Client: The target is a Ner winged helix-turn-helix DNA-binding domain-containing protein from Syntrophaceae.

Target sequence: MTPGQIKGALSDNGYTQKSLAREIRRSENSVSRTIHRQMVSDYVMRAIAERIGKPPQEVFPEYYLQPPKRSTSKVIKSRKGVPR

Starting binder: PSKAELRKMSERELQREINAHARVVARLQRKLEKVQAGGASPAEARAALEEGIAEDEAIDDVITVAKEKGYSRLKAQLNRLLDILEAILDALPQ

The two are predicted to dock like this:
């Protein structure tokens, strides 16, 4: 999902970046930077996905899709996995 | 200090606050290393997590004030500290 889609989906579920940050006990700046792909945090990414009601693989596919890069020769898969 | 107190600080005073936060983050990194080496009790690990959560919030307050005052260099330093701290928090037992 794009940063705009993530923000919209959070808003649709009753969350601001501030209220989400407070609920998960993390800085609002960390939530914002995670949404914009400026920071990588498994904890924050899973928290966002949970509040949107989607799996993390759908919200942040580049970090969570299937780990084996050799299977990326299957043209259907996006460029994901969790290489970090 | 509270955000109200931070707003009254000069740029130099804010830099000193950032330096103090850098020392706290460095201490938390050492605590994480102890936890990862198996040298920390569960109670010590929980205490480190709570200290890190409080530090995360404190750094965010300074970021808010640095943004308000237009101190781009201080904001950049704080974001680097926050990146380090978030990595520590992700690695500690939740």
């Amino acid at each position: 999902m794009t940063p705009g889609q993530i923000k919209g989906a959070l808003s649709d579920n009753g969350y601001t970046q501030k209220s989400l940050a407070r609920e998960i006990r993390r800085s609002e700046n960390s939530v914002s930077r995670t949404i914009h792909r400026q920071m990588v945090s498994d904890y924050v990414m899973r928290a966002i996905a949970e509040r949107i009601g989607k799996p993390p693989q759908e919200v942040f596919p580049e970090y969570y899709l299937q780990p084996p890069k050799r299977s990326t020769s299957k043209v259907i898969k996006s460029r994901k996995g969790v290489p970090r | 200090p509270s955000k109200a107190e931070l707003r009254k600080m000069s740029e130099r005073e804010l830099q000193r606050e950032i330096n103090a936060h850098a020392r706290v983050v460095a201490r938390l990194q050492r605590k994480l290393e102890k936890v990862q080496a198996g040298g920390a009790s569960p109670a010590e690990a929980r205490a480190a997590l709570e200290e890190g959560i409080a530090e995360d919030e404190a750094i965010d307050d300074v970021i808010t004030v640095a943004k308000e005052k237009g101190y781009s260099r201080l904001k950049a330093q704080l974001n680097r500290l926050l990146d380090i701290l978030e990595a520590i928090l992700d690695a500690l037992p939740q």

Consultant: All structures and binding outcomes here are computed, not measured.

Client: What does the first trial, R46E in the binder's helix 3, do?

Consultant: It is predicted to be tolerated, with no clear gain. Neither side chain keeps a steady contact with the target, which may be why reversing the charge matters little. The starting design remains the incumbent.

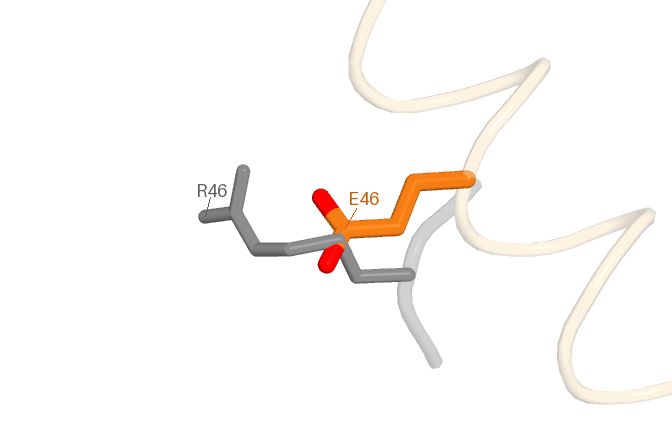
R46E, with no target residue near enough to draw; close-ups show old side chains in gray, new ones in orange and target residues in blue. Throughout, dashed lines are the polar contacts of just the one model drawn; the discussion ignores those that don't recur across predictions.

Client: What about E86R/Q94F, in helix 4 and the tail?

Consultant: The modelled interface deteriorates sharply. E86 forms a salt bridge with target R26, hydrogen-bonds to S30 and rests against M39, while Q94 hydrogen-bonds to R26 and touches Y43. The variant cannot be placed reliably, and either mutation could be responsible.

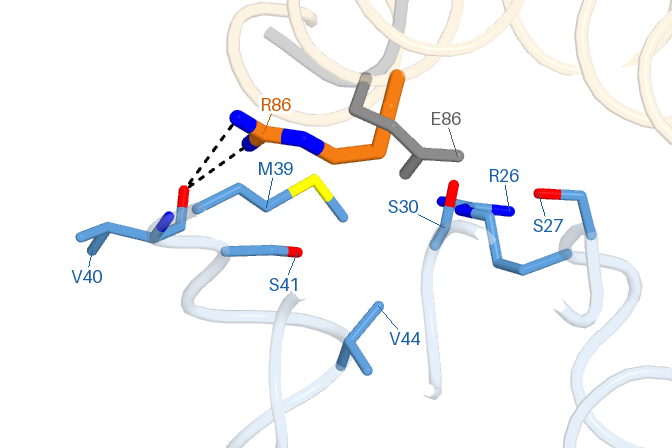
E86R with target R26, S30 and M39.

Client: And D90E, in helix 4?

Consultant: Predicted binding is essentially unchanged, so D90 stays. Aspartate hydrogen-bonds to target S41 and the D42 backbone. The longer glutamate trades S41 for the Y43 backbone but brings its charge near D42, and binder E86 loses its bond to S30. Gains and losses may cancel.

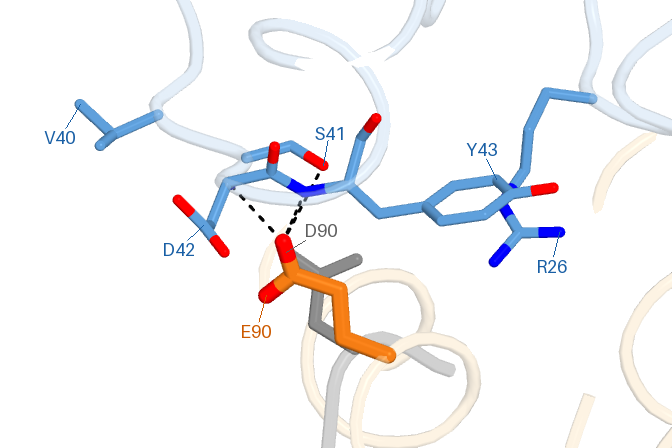
D90E with target S41, D42 and Y43.

Client: How does K75E, in the same helix, fare?

Consultant: It is expected to leave affinity about level. Neither lysine nor glutamate engages the target steadily here, and the incumbent stands.

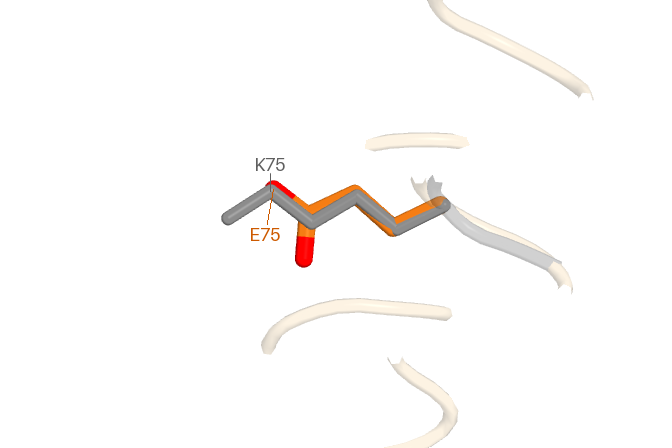
K75E, with the old binder laid onto the new pose and no target residue near enough to draw.

Client: What happens with E50M, in helix 3?

Consultant: This is predicted to be tolerated, though it is not adopted. The salt bridge to target R25 gives way to a glancing contact, and binder D90 loses its bond to the D42 backbone. That salt bridge appears dispensable in this design.

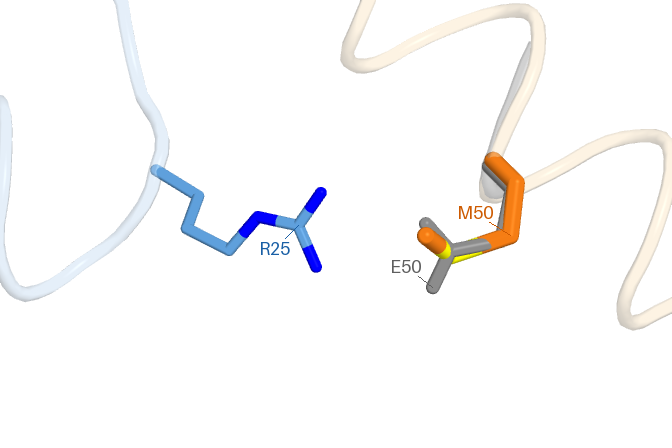
E50M with target R25.

Client: And I63K/E86R?

Consultant: The pair is predicted to bind worse. I63, in helix 3, lies against target N29, and E86 pairs with R26. The variant's placement is too uncertain to read new contacts. Added positive charge plausibly suits this arginine-rich surface poorly, but the mutations cannot be separated.

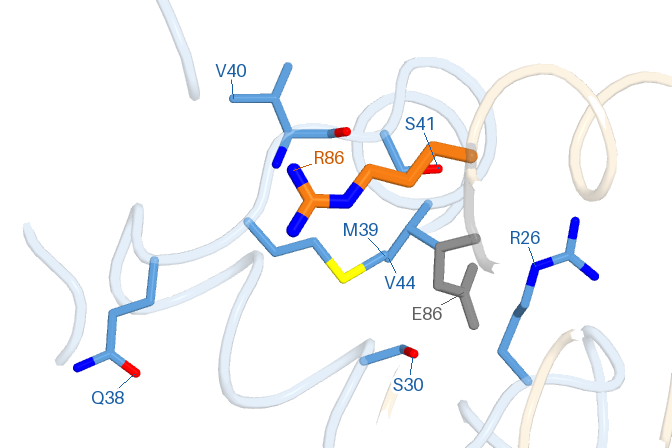
E86R with target R26, S30 and M39.

Client: What about L82V/E86K, both in helix 4?

Consultant: They are expected to reduce affinity, and again no dependable binding arrangement emerges. Valine shortens the side chain that meets target N29, while lysine reverses the charge facing R26. Every variant so far with a basic residue at 86 suffers, though always alongside another mutation.

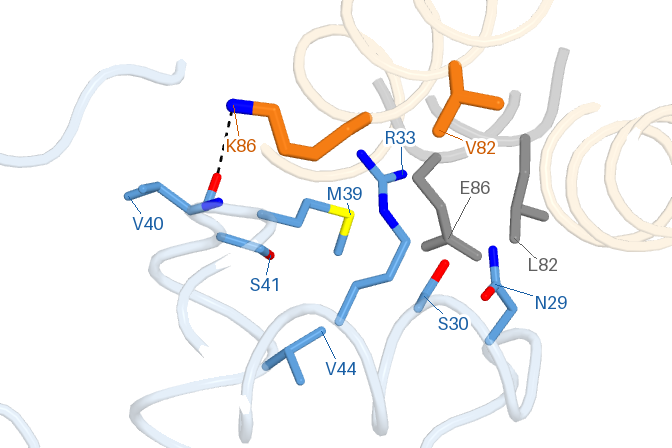
L82V/E86K with target N29, S30, R33 and M39.

Client: And L82Q alone?

Consultant: The modelled interface improves greatly. Leucine merely rests against target N29, whereas glutamine hydrogen-bonds to both S27 and N29. A polar side chain probably suits this patch better than a hydrocarbon that cannot satisfy its polar groups. L82Q joins the incumbent.

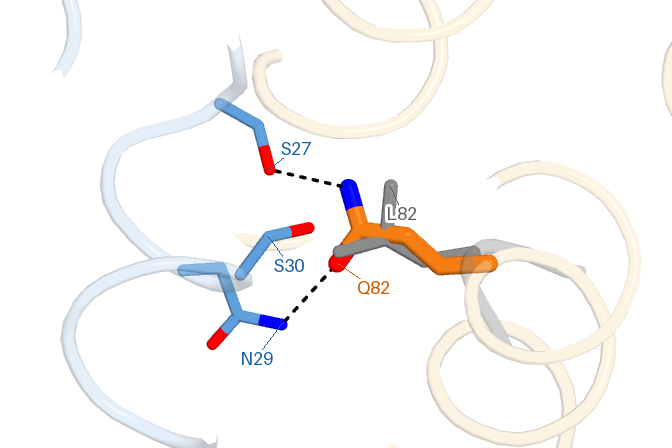
L82Q with target S27, N29 and S30.

Client: What does D60Q do in helix 3?

Consultant: It is predicted to be very damaging. In the incumbent, D60 touches target S27 and hydrogen-bonds to the backbone of E28 and N29, at the start of a helix. Glutamine keeps the N29 bond but loses E28, and new contacts from binder Q82 to S30 do not compensate. Helix starts expose backbone NH groups, which may favor a short, negatively charged partner.

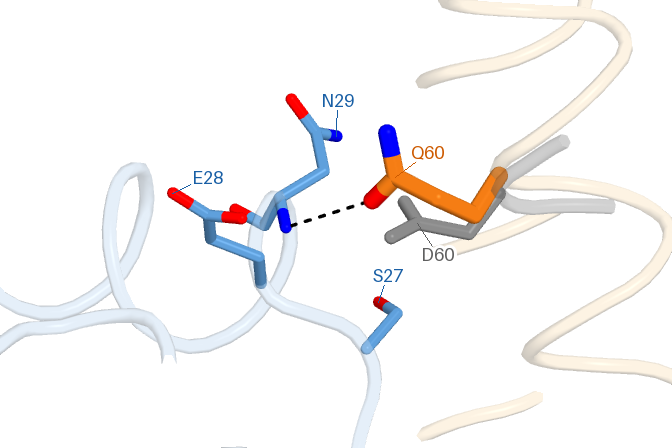
D60Q with target S27, E28 and N29.

Client: How about Q82S?

Consultant: Predicted binding holds about steady, so Q82 remains. Serine gives up glutamine's hydrogen bonds and only brushes target N29, S30 and R33, while binder D56 gains a bond to S27. Perhaps replacing leucine with something polar matters more than glutamine's particular bonds.

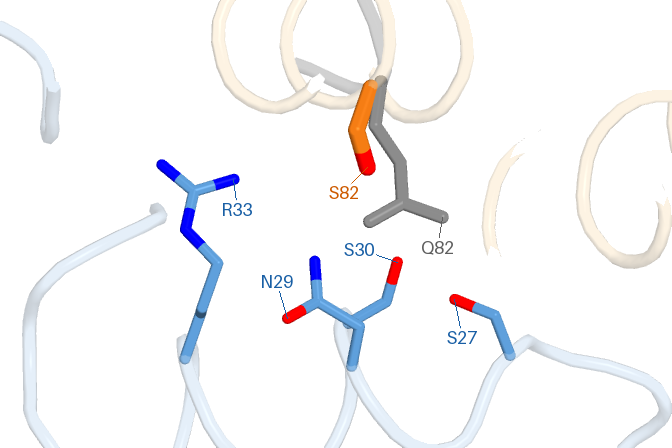
Q82S with target S27, N29, S30 and R33.

Client: And L89A, further along helix 4?

Consultant: That variant is predicted to bind much worse. Leucine lies against target R26, which alanine scarcely reaches, and binder E86 shifts from S30 to S41. Arginine has a long hydrocarbon stem, and covering it probably takes a sizeable nonpolar neighbor.

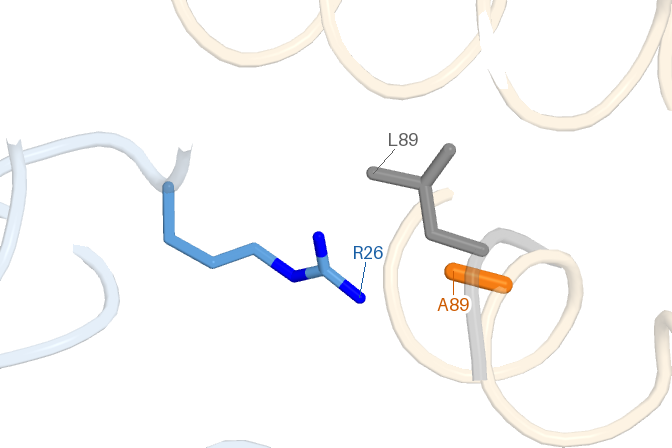
L89A with target R26.

Client: What comes of D60R?

Consultant: The modelled interface deteriorates severely, leaving no trustworthy placement. A long, positive side chain replaces the aspartate that bonds to the backbone of target E28 and N29. As with glutamine, losing the compact acid is the likely problem.

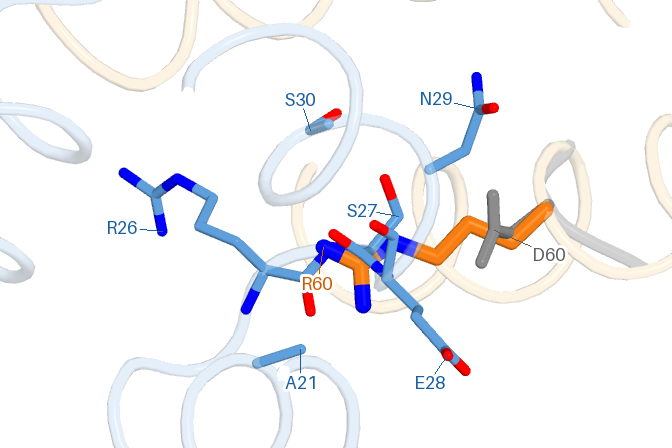
D60R laid onto the earlier design's pose, with target S27, E28 and N29.

Client: What about I53Y/D83Q, in helices 3 and 4?

Consultant: Together they are expected to reduce affinity substantially. Tyrosine contacts target R25 as isoleucine does, while glutamine exchanges the salt bridge with R33 for contact with M39. Binder D90 gains a salt bridge to R26, but D60 and D90 lose backbone bonds to E28 and D42. Neither mutation can be singled out.

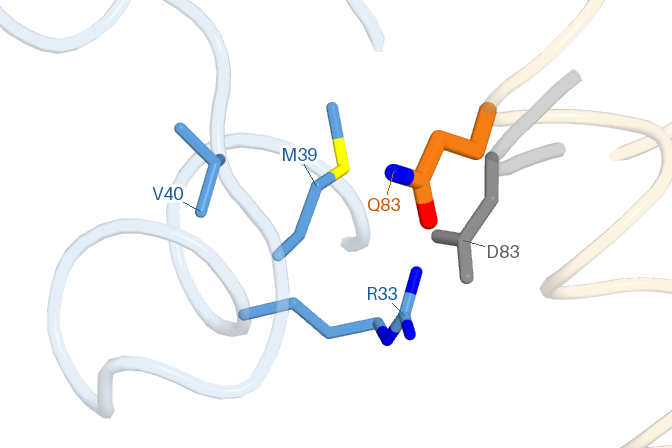
D83Q with target R33, M39 and V40.

Client: And D83T/A91E, in helix 4?

Consultant: This pair is predicted to be advantageous, and both mutations enter the incumbent. Threonine replaces the salt bridge to target R33 with a hydrogen bond and also touches M39, fitting its part-polar, part-nonpolar character. Binder D56 gains a bond to S27, while D60 loses its bond to E28. Position 91 has no steady contact before or after, but the credit cannot be assigned to T83 alone.

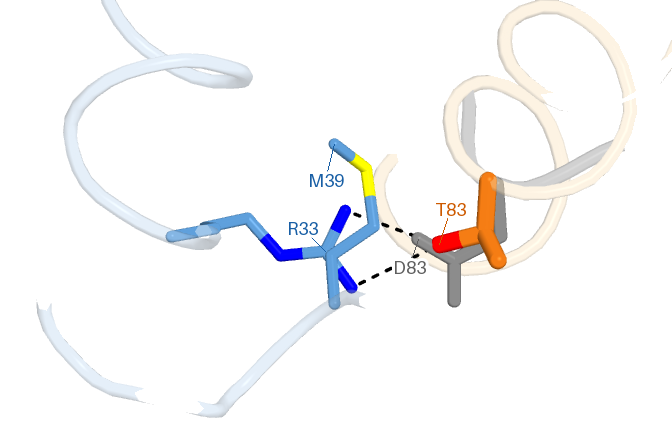
D83T with target R33 and M39.

Client: What does E86M do?

Consultant: It is expected to enhance affinity, and is carried forward. Methionine gives up the salt bridge to target R26 and the hydrogen bond to S30, instead nestling against R26, S30 and M39. Binder D56 and Q82 now hydrogen-bond to S30. The inference is that a flexible nonpolar side chain fills this space well while its neighbors satisfy the serine.

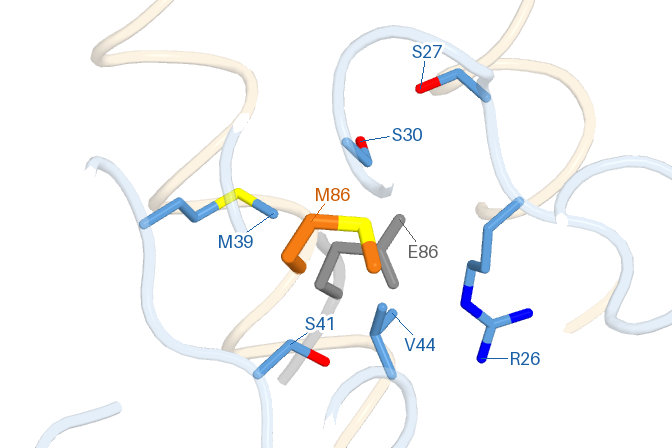
E86M with target R26, S30 and M39.

Client: And next door, A87G?

Consultant: The modelled interface is little changed. Neither residue has a lasting target contact, and the incumbent keeps alanine.

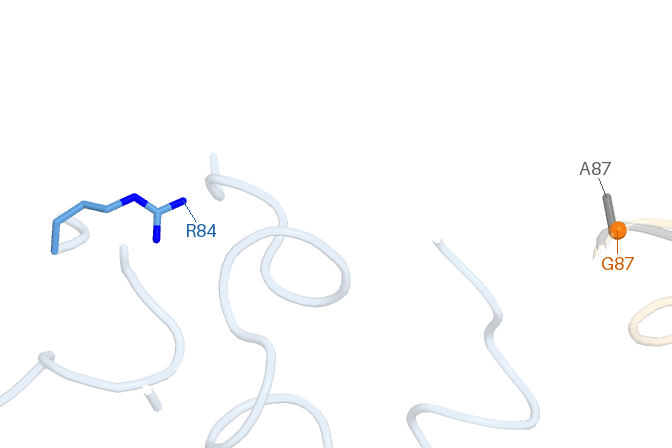
A87G with target R84.

Client: How does D56R, in helix 3, fare?

Consultant: It is predicted to be highly damaging. D56 hydrogen-bonds to the backbone and side chain of target S27, and to S30. The variant has no reliable docking, but arginine is probably too large and oppositely charged to take over that network.

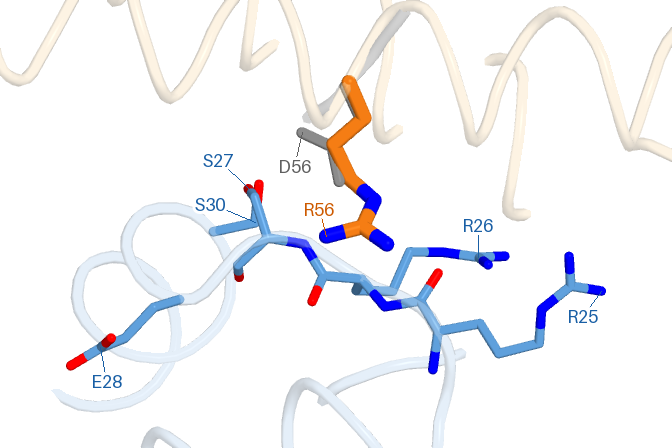
D56R laid onto the earlier design's pose, with target R26, S27 and S30.

Client: What about E50D/D90E?

Consultant: The combination is predicted to bind far worse. D50 retains the salt bridge to target R25. E90 keeps the bonds to S41 and the D42 backbone and adds Y43, but sits near D42's like charge. Repulsion may contribute, yet D90E alone is tolerated in the starting design, so the contacts do not fully explain the drop.

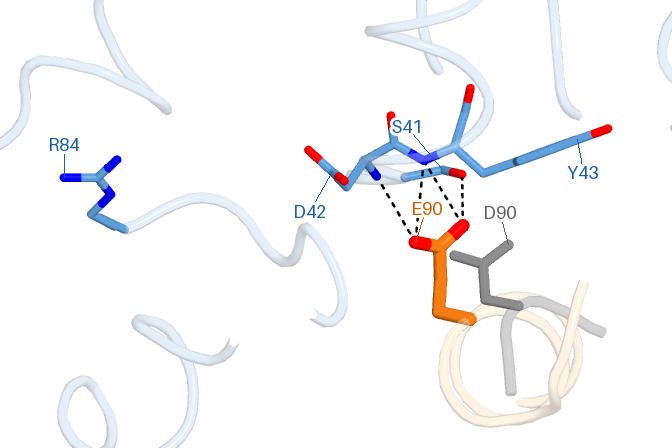
D90E with target S41, D42 and Y43.

Client: And D56Y?

Consultant: The modelled interface deteriorates drastically, with no credible arrangement to inspect. A bulky ring replaces the aspartate bonded to target S27 and S30. Since arginine fares similarly, this site seems to need a small hydrogen-bond acceptor.

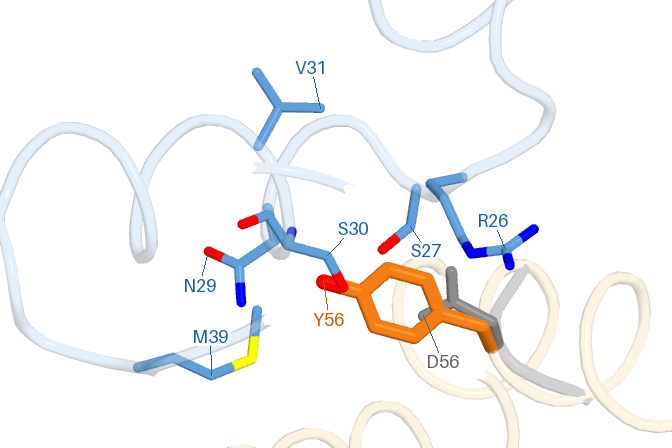
D56Y laid onto the earlier design's pose, with target R26, S27 and S30.

Client: Which design comes out best?

Consultant: The one carrying L82Q/D83T/E86M/A91E. It is predicted to bind far better than the start, and its interface is modelled with confidence.

Final binder: PSKAELRKMSERELQREINAHARVVARLQRKLEKVQAGGASPAEARAALEEGIAEDEAIDDVITVAKEKGYSRLKAQLNRLQTILMAILDELPQ

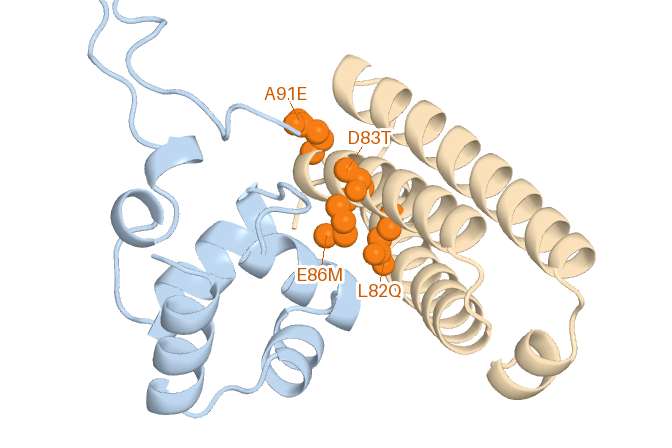
The final complex, with the target in pale blue, the binder in pale orange and the mutated side chains as orange spheres.

Client: So what does this target want from a binder?

Consultant: The predictions favor helices 3 and 4 covering the target's stretch from R25 to R33, along with M39 and S41 to Y43. They favor short acids at binder positions 56 and 60, facing S27, N29 and S30, and a polar residue at 82, where glutamine and serine perform similarly. Nonpolar M86 and L89 suit the surface around R26, with M86 also reaching M39. T83 bridges R33 and M39, although its benefit is seen only together with E91. Binder I53, I63, N79, D90 and Q94 complete the rim, with less evidence on what each requires.

The predictions disfavor enlarging 56 or 60, shrinking 89 to alanine, combining E50D with D90E and, less certainly, placing positive charge at 86. Mutations at 46, 75 and 87, which lack steady contacts, change little. Despite the target's many arginines, salt bridges are not always the best option: the preferred design gives up those at 83 and 86 for close packing and hydrogen bonds.